# Refining a nanobody against a helix-turn-helix DNA binding domain protein

The nanobody in this study covered a mostly helical surface of its target, a helix-turn-helix DNA binding domain protein. The patch combined nonpolar side chains with histidines and an acidic edge.

Target sequence: MHLPGTPGPTLIDIYSALTLEERDALVPHLIGDTSADWLASILRIHGHDVSATTIRTYRRSLRQEGGSSERAA

Starting nanobody sequence: EVQLVESGGGVVQPGGSLRLSCAASGFTISSYAMYWYRQAAGIERELIASIGRNGATYYVDSVKGRFTISRDNSENTMYLQMNSLRAEDTGLYYCASARRLLRILGNNPDYWGQGTLVTVSS

Predicted structure:
């Protein structure tokens, strides 16, 4: 599974550092309804420095890139 | 063997305070991310507070400013100081530990305690 859309450098770096299993588990949280505050906090607790704003900005960019996301999970 | 044991639950009046303890054996808590979960009757268990190996902390909004997670490395014990308690804080409180991000992303921590009951009633 690839990180959809146009992620910024922080999310690219985090994704690249993860195992394949971790990537598969992370993507649904990133693109879904999981709290950005919770997700950023859990990532930081496990050593991946990211802000909730970074996650919200990424989600916003996915919405702006159009309706292809309406078919995907 | 790894074991997590919660204690400190009890009956308390609204506005009161409790301190929960989570005593760990079989591992060093500073080597794990540590978590407090809460489960009210009829509701799924929810994460309410956590503390990482790097000292980062997290609180859900409903407890932020009222609850404080901490640890005592000399006792290998994590604490949850709960102040200004409300009726909605009633429930079973569990500690949990996870070494890897994958475990928490899958809501499957490495270890769970048995829970300690907190009842907030007038």
């Amino acid at each position: 599974m690839h990180l959809p859309g146009t992620p910024g450098p922080t999310l690219i770096d985090i994704y690249s550092a993860l195992t394949l299993e971790e990537r598969d588990a992370l993507v649904p949280h990133l693109i879904g309804d999981t709290s950005a505050d919770w997700l950023a906090s859990i990532l930081r607790i496990h050593g991946h420095d990211v802000s909730a704003t970074t996650i919200r900005t990424y989600r916003r960019s996915l919405r702006q890139e159009g309706g292809s996301s309406e078919r995907a999970a | 063997e790894v074991q997590l044991v919660e204690s400190g639950g009890g009956v308390v009046q609204p506005g009161g305070s409790l301190r929960l303890s989570c005593a760990a054996s079989g591992f060093t808590i500073s080597s794990y991310a540590m978590y407090w979960y809460r489960q009210a009757a009829g509701i799924e268990r929810e994460l309410i507070a956590s503390i990482g190996r790097n000292g980062a902390t997290y609180y859900v909004d409903s407890v932020k400013g009222r609850f404080t997670i901490s640890r005592d490395n000399s006792e290998n014990t994590m604490y949850l100081q709960m102040n200004s308690l409300r009726a909605e804080d009633t429930g079973l409180y569990y500690c949990a530990s996870a070494r890897r991000l994958l475990r928490i992303l899958g809501n499957n921590p490495d270890y769970w305690g048995q829970g300690t009951l907190v009842t907030v009633s007038s």

One helical stretch of the target presented Glu21, Glu22, Ala25, Leu26 and His29, which met Leu102 and Leu105 in the binder's CDR3 loop. Another presented Trp38, Ser41, Ile42, Leu43, Ile45 and His46. The binder covered this second stretch with Tyr35 in CDR1, Leu47 in the framework, Ser50 and Tyr58 in CDR2, and Leu101 and Ile104 in CDR3. Residues were numbered sequentially along each chain, not by an antibody scheme.

All structures and binding effects came from a computer model, and none was measured. Each mutant was built on the best design so far and compared with it.

## 1. Y58F

The Y58F mutation in CDR2 decreased predicted affinity and was not kept. Tyr58 had rested against the target's Trp38 and Ser41, whereas phenylalanine retained only Ser41. The two side chains differ by a hydroxyl group, which may have helped position the ring beside Trp38, although no hydrogen bond was seen from it.

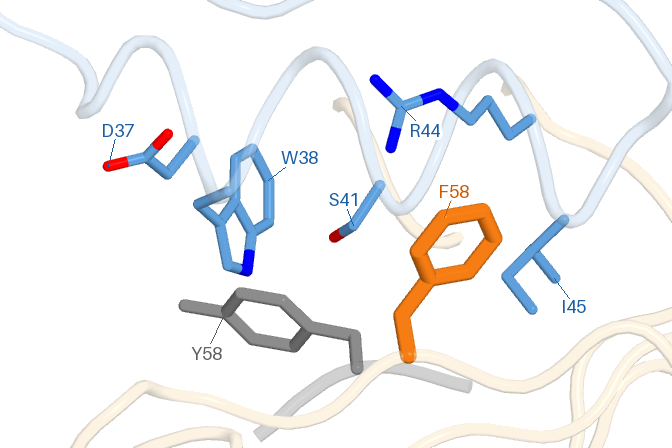
Y58F near target Trp38 and Ser41, with the old side chain in gray, the new one in orange and target residues in blue. In every panel, a dashed line is a polar contact in that particular model; only those that persist from model to model count as bonds in the text.

## 2. R100G

R100G in CDR3 left predicted binding about the same, so the starting design stayed. Arg100 had only grazed the target's Glu22 and His46, and glycine remained marginally in touch with His46. The binder's neighboring Leu101 gained contact with target Leu18 but lost its backbone hydrogen bond to His46. The arginine's charge apparently contributed little despite the nearby glutamate.

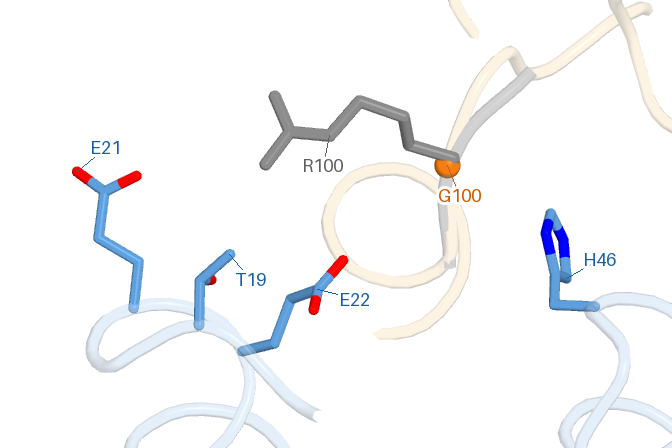
R100G with target Thr19, Glu21, Glu22 and His46.

## 3. G52A

The calculation strongly disfavored G52A in CDR2, and it was discarded. Gly52 had made slight contact with the target's Ile45, and with alanine the binder could not be placed reliably. There may have been no room for a methyl group, or the loop may have needed a backbone shape that glycine adopts more easily.

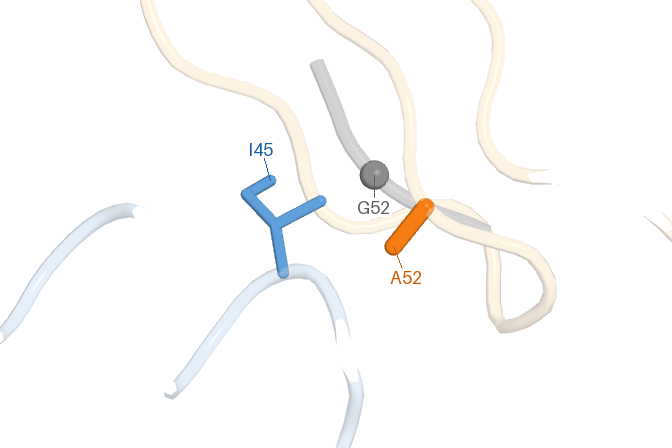
G52A beside target Ile45.

## 4. Y58M

Y58M gave a poorer predicted binder and was set aside. Methionine kept the contact with target Ser41 and reached Arg44 and Ile45, while the binder's Tyr35 also gained contact with Ile45. Like phenylalanine, however, methionine lost target Trp38. That shared loss suggested that packing against the tryptophan was worth more than the added contacts.

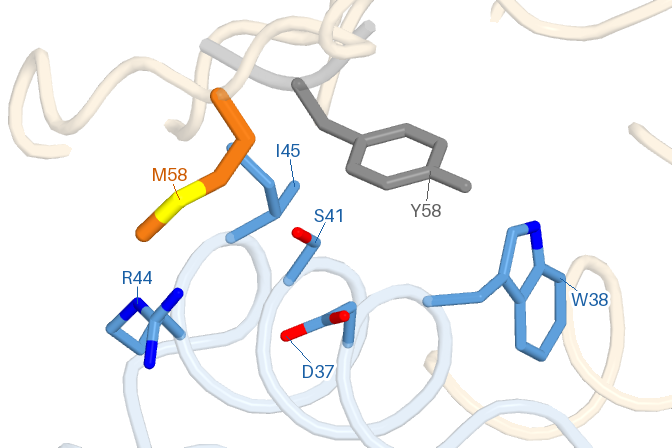
Y58M among target Trp38, Ser41, Arg44 and Ile45.

## 5. L102Q

With L102Q in CDR3, predicted affinity increased, and this mutant became the best design so far. Leu102 had lain against the target's Glu21 and Glu22. Glutamine preserved both contacts and added a hydrogen bond to Glu21, and its polar amide probably suited this acidic edge better than a hydrocarbon did. Elsewhere, binder Leu105 gained contact with target Trp38, while binder Leu101 lost its backbone hydrogen bond to target His46.

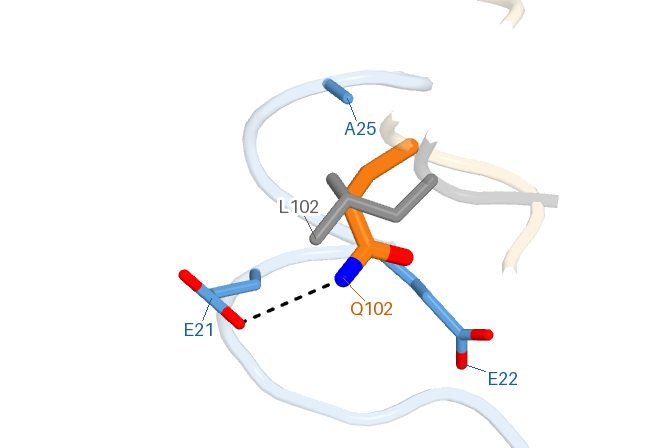
L102Q with target Glu21, Glu22 and Ala25.

## 6. T57N

T57N in CDR2 made no appreciable difference to the score and was not adopted. Both threonine and asparagine merely brushed the target's Ile45. The binder's Asn54 gained a hydrogen bond to the backbone of target Arg44, with no evident benefit. An extra hydrogen bond can be worth little when its partners must give up bonds to water to form it.

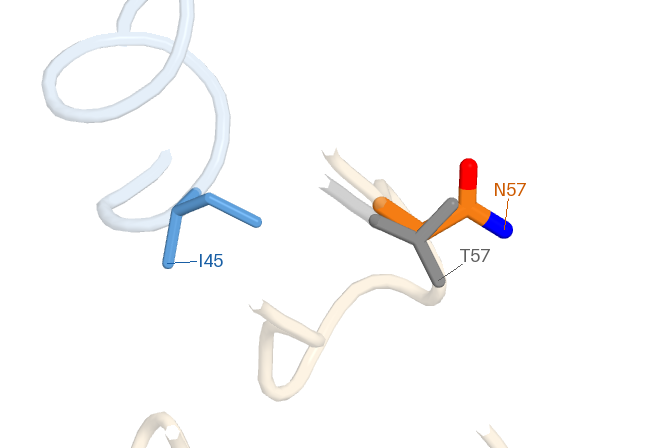
T57N near target Ile45.

## 7. G106N

G106N in CDR3 was predicted to boost binding and was carried forward with L102Q. Gly106 had made no consistent contact with the target. Asparagine lightly touched target Ala25, and the binder's Leu101 gained packing against target Leu18. Because the direct contact was so slight, the benefit may have come from replacing a flexible glycine and settling the loop.

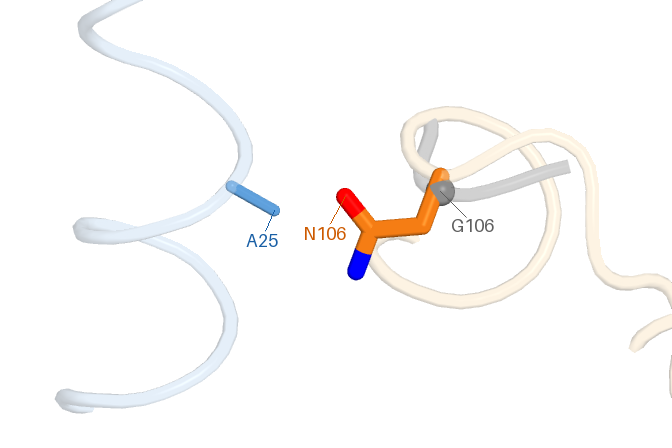
G106N beside target Ala25.

## 8. R53K

Predicted affinity was essentially unchanged by R53K in CDR2, and arginine stayed. Both positively charged side chains had only glancing contact with the target's Ile45. The binder's Leu101 lost its packing against target Leu18 and Glu22 at no apparent cost, a reason not to credit the Leu18 contact alone for the effect of G106N.

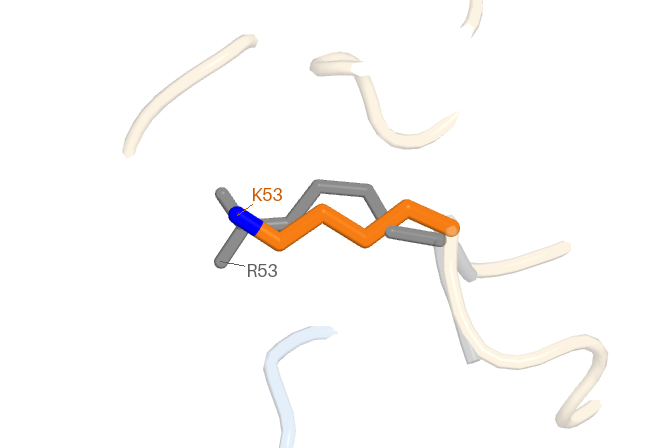
R53K, with no target residue close enough to be drawn.

## 9. P109L

The P109L mutant in CDR3 was superior by the score and became the best design so far, which now carried L102Q, G106N and P109L. Neither proline nor leucine had a lasting contact with the target, so the contacts did not explain the gain. Removing proline's backbone constraint might have let the loop sit more comfortably.

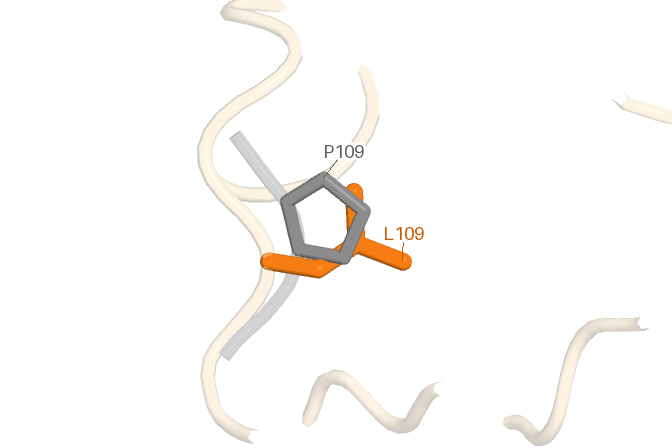
P109L, with no target residue near enough to show.

## 10. Q102R

Q102R was predicted to diminish binding, so glutamine was retained. In the best design so far, Gln102 lay against the target's Glu21 and Glu22, though its earlier hydrogen bond was no longer evident. Arginine kept only Glu21, and the return of the backbone hydrogen bond from binder Leu101 to target His46 did not compensate. Despite its complementary charge, the longer side chain seemed to fit this edge less well.

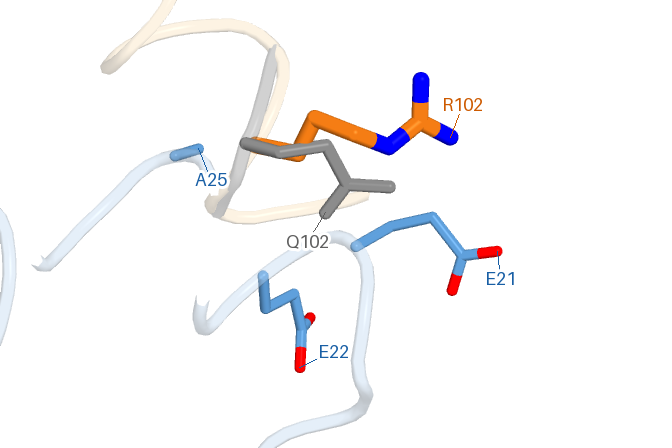
Q102R near target Glu21, Glu22 and Ala25.

## 11. L105S

Predicted affinity decreased sharply with L105S in CDR3, and the mutant was rejected. Leu105 had nestled among the target's Ala25, Leu26, His29 and Trp38, with its backbone hydrogen-bonded to His29. The serine mutant had no dependable bound arrangement. A small polar side chain probably could not fill this largely nonpolar space between the two helical stretches.

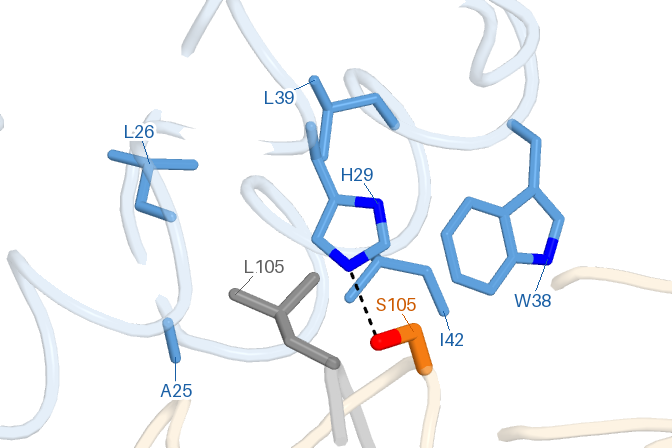
L105S among target Ala25, Leu26, His29 and Trp38.

## 12. Q102K

The calculation disfavored Q102K, leaving Gln102 in place. Lysine formed a salt bridge with the target's Glu21 but gave up glutamine's packing against Glu21 and Glu22. Both positively charged replacements had thus lost Glu22. Lying against both glutamates appeared to matter more than charge pairing, which often yields little at a water-exposed edge.

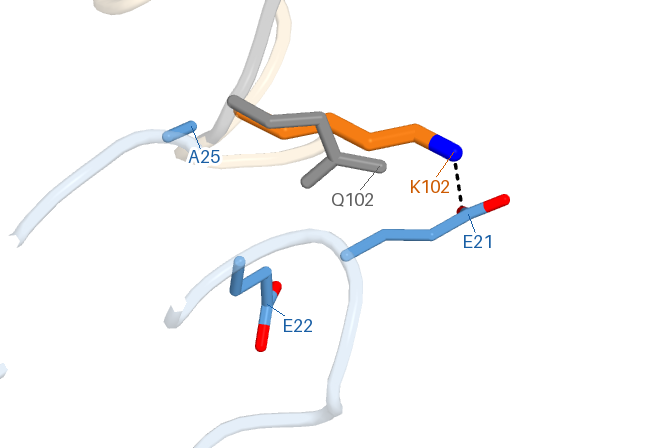
Q102K with target Glu21, Glu22 and Ala25.

## 13. Y35D

Y35D in CDR1 produced a far poorer predicted binder and was dropped. Tyr35 had formed a hydrogen bond with the target's His46, while the mutant's position on the target was too uncertain to interpret. Aspartate was probably too short to reach the same partner, and it put a charge in place of an aromatic ring near the target's nonpolar Ile42 and Ile45.

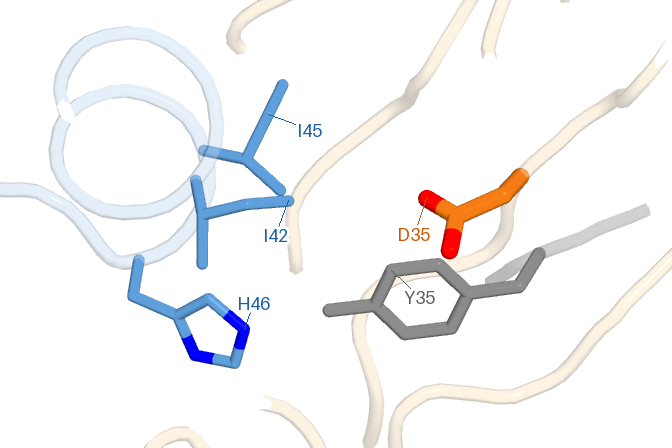
Y35D near target Ile42, Ile45 and His46.

## 14. I51M

The calculation was indifferent to I51M in CDR2, and isoleucine was kept. Either residue only skimmed the target's Ile45, and no other contacts changed. Exchanging one hydrophobic side chain for another seemed to be tolerated at a position with so little direct part in the interface.

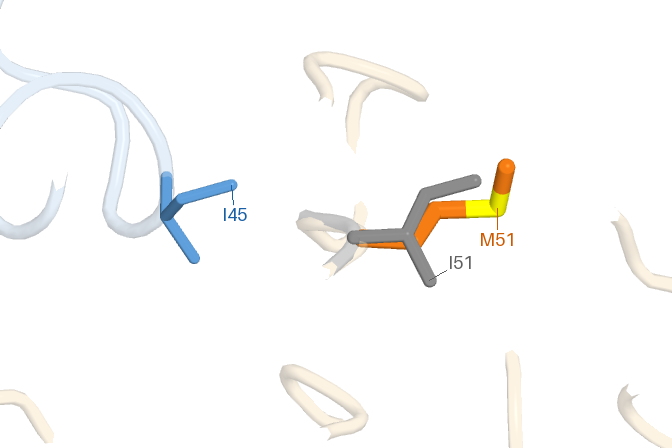
I51M beside target Ile45.

## 15. S50D

S50D in CDR2 was predicted to diminish binding greatly and was not carried forward. Serine and aspartate both sat against the target's Ile45, so no lost contact accounted for the result. A likely cause was the cost of stripping water from a carboxylate and placing it against a hydrocarbon that could not balance its charge.

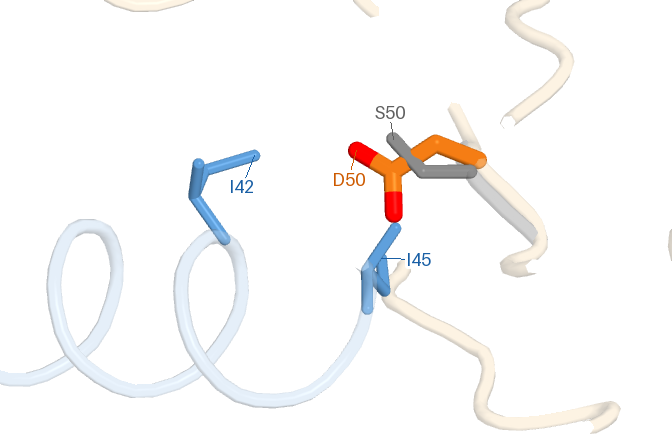
S50D with target Ile42 and Ile45.

## 16. L105I

The L105I mutant was inferior by the score, so leucine remained. Isoleucine still met the target's Ala25, Leu26 and His29, but it lost Trp38 and the backbone hydrogen bond to His29. Binder Ala56 and Tyr58 also lost their packing against target Ile45 and Trp38, respectively, although binder Leu101 gained target Ile42. Branching closer to the backbone may have shifted the whole binder, suggesting that shape mattered here as well as hydrophobicity.

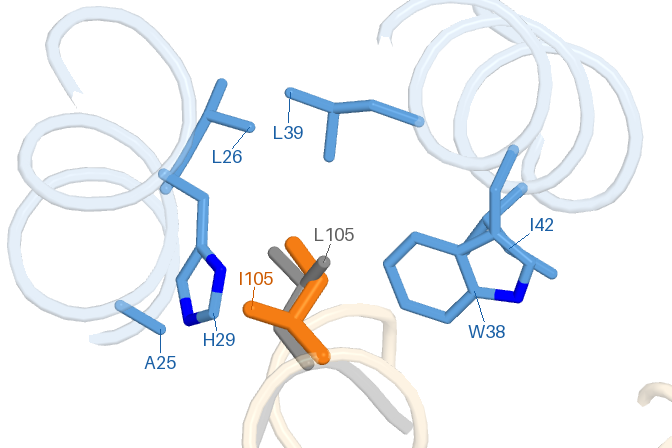
L105I among target Ala25, Leu26, His29 and Trp38.

## 17. R53K

R53K, now tested in the design containing P109L, again left predicted affinity about level and was not kept. Lysine, like arginine, stayed at the fringe of the target's Ile45. This time the binder's Leu101 lost no contacts, so the earlier losses were not a consistent consequence of the mutation.

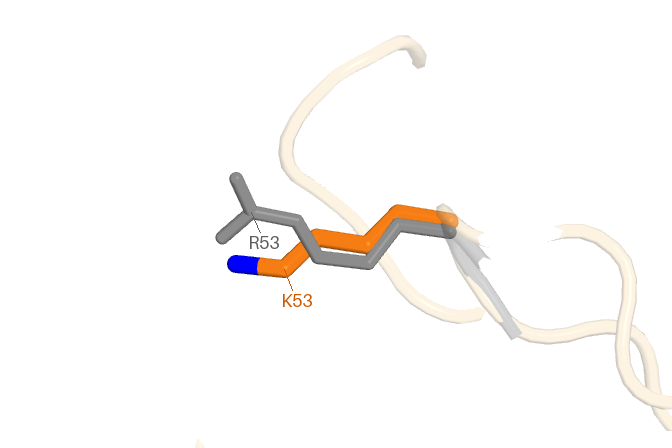
R53K, with no target residue within drawing distance.

## 18. S50R

S50R was heavily disfavored by the calculation, and serine was retained. Where Ser50 had fitted against the target's Ile45, arginine left the model without a trustworthy complex. Together with S50D, this suggested that the site accepted neither charge, and arginine's bulk may have added crowding.

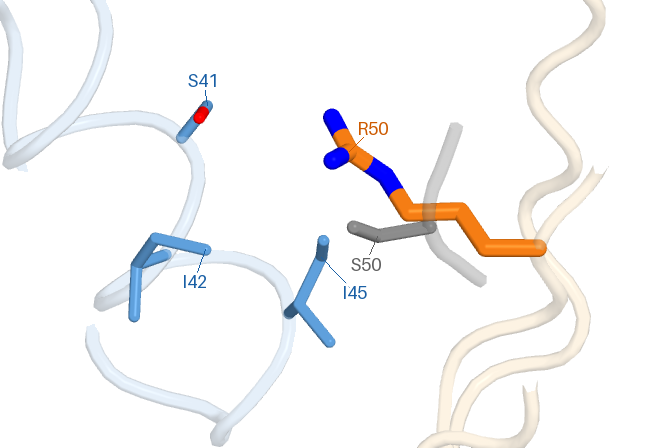
S50R near target Ser41, Ile42 and Ile45.

## The final design

The best design overall carried L102Q, G106N and P109L, all in CDR3. It was a far better predicted binder than the starting nanobody, and its interface was modelled with confidence.

Final nanobody sequence: EVQLVESGGGVVQPGGSLRLSCAASGFTISSYAMYWYRQAAGIERELIASIGRNGATYYVDSVKGRFTISRDNSENTMYLQMNSLRAEDTGLYYCASARRLQRILNNNLDYWGQGTLVTVSS

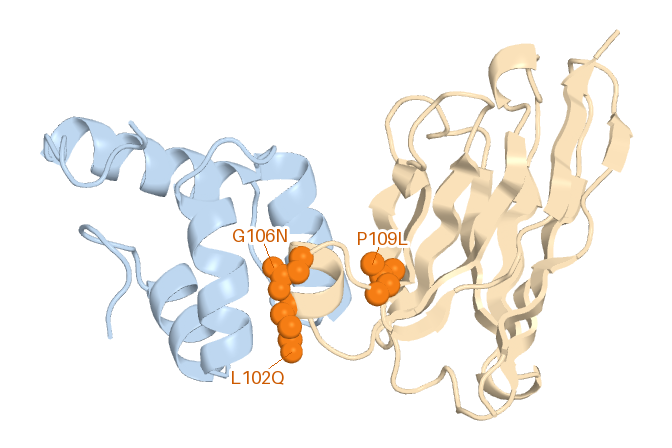
The whole final complex, with the target in pale blue, the binder in pale orange and the side chains changed by L102Q, G106N and P109L as orange spheres.

## What this target wanted from a binder

The predictions favored a nonpolar center supplied by CDR3. Leu105 spanned the target's Ala25, Leu26, His29 and Trp38, and neither serine nor isoleucine could stand in for it. The binder's Leu101 covered target Leu18, Glu22, Leu43 and His46, and its Ile104 met target Ile42, though neither position was mutated.

Around that center, the calculation preferred binder Tyr35 for reaching target His46, binder Tyr58 against target Trp38 and Ser41, and the small, uncharged Ser50 and Gly52 beside target Ile45. At the acidic edge, it favored neutral, polar glutamine at binder position 102 over leucine, arginine or lysine. It also favored Asn106 and Leu109 in the binder, possibly through loop shape, while the mutations tried at positions 51, 53, 57 and 100 made little difference.

The predictions argued against placing a charge at binder position 35 or 50, enlarging Gly52, reshaping Leu105, or giving up contact with the target's Trp38.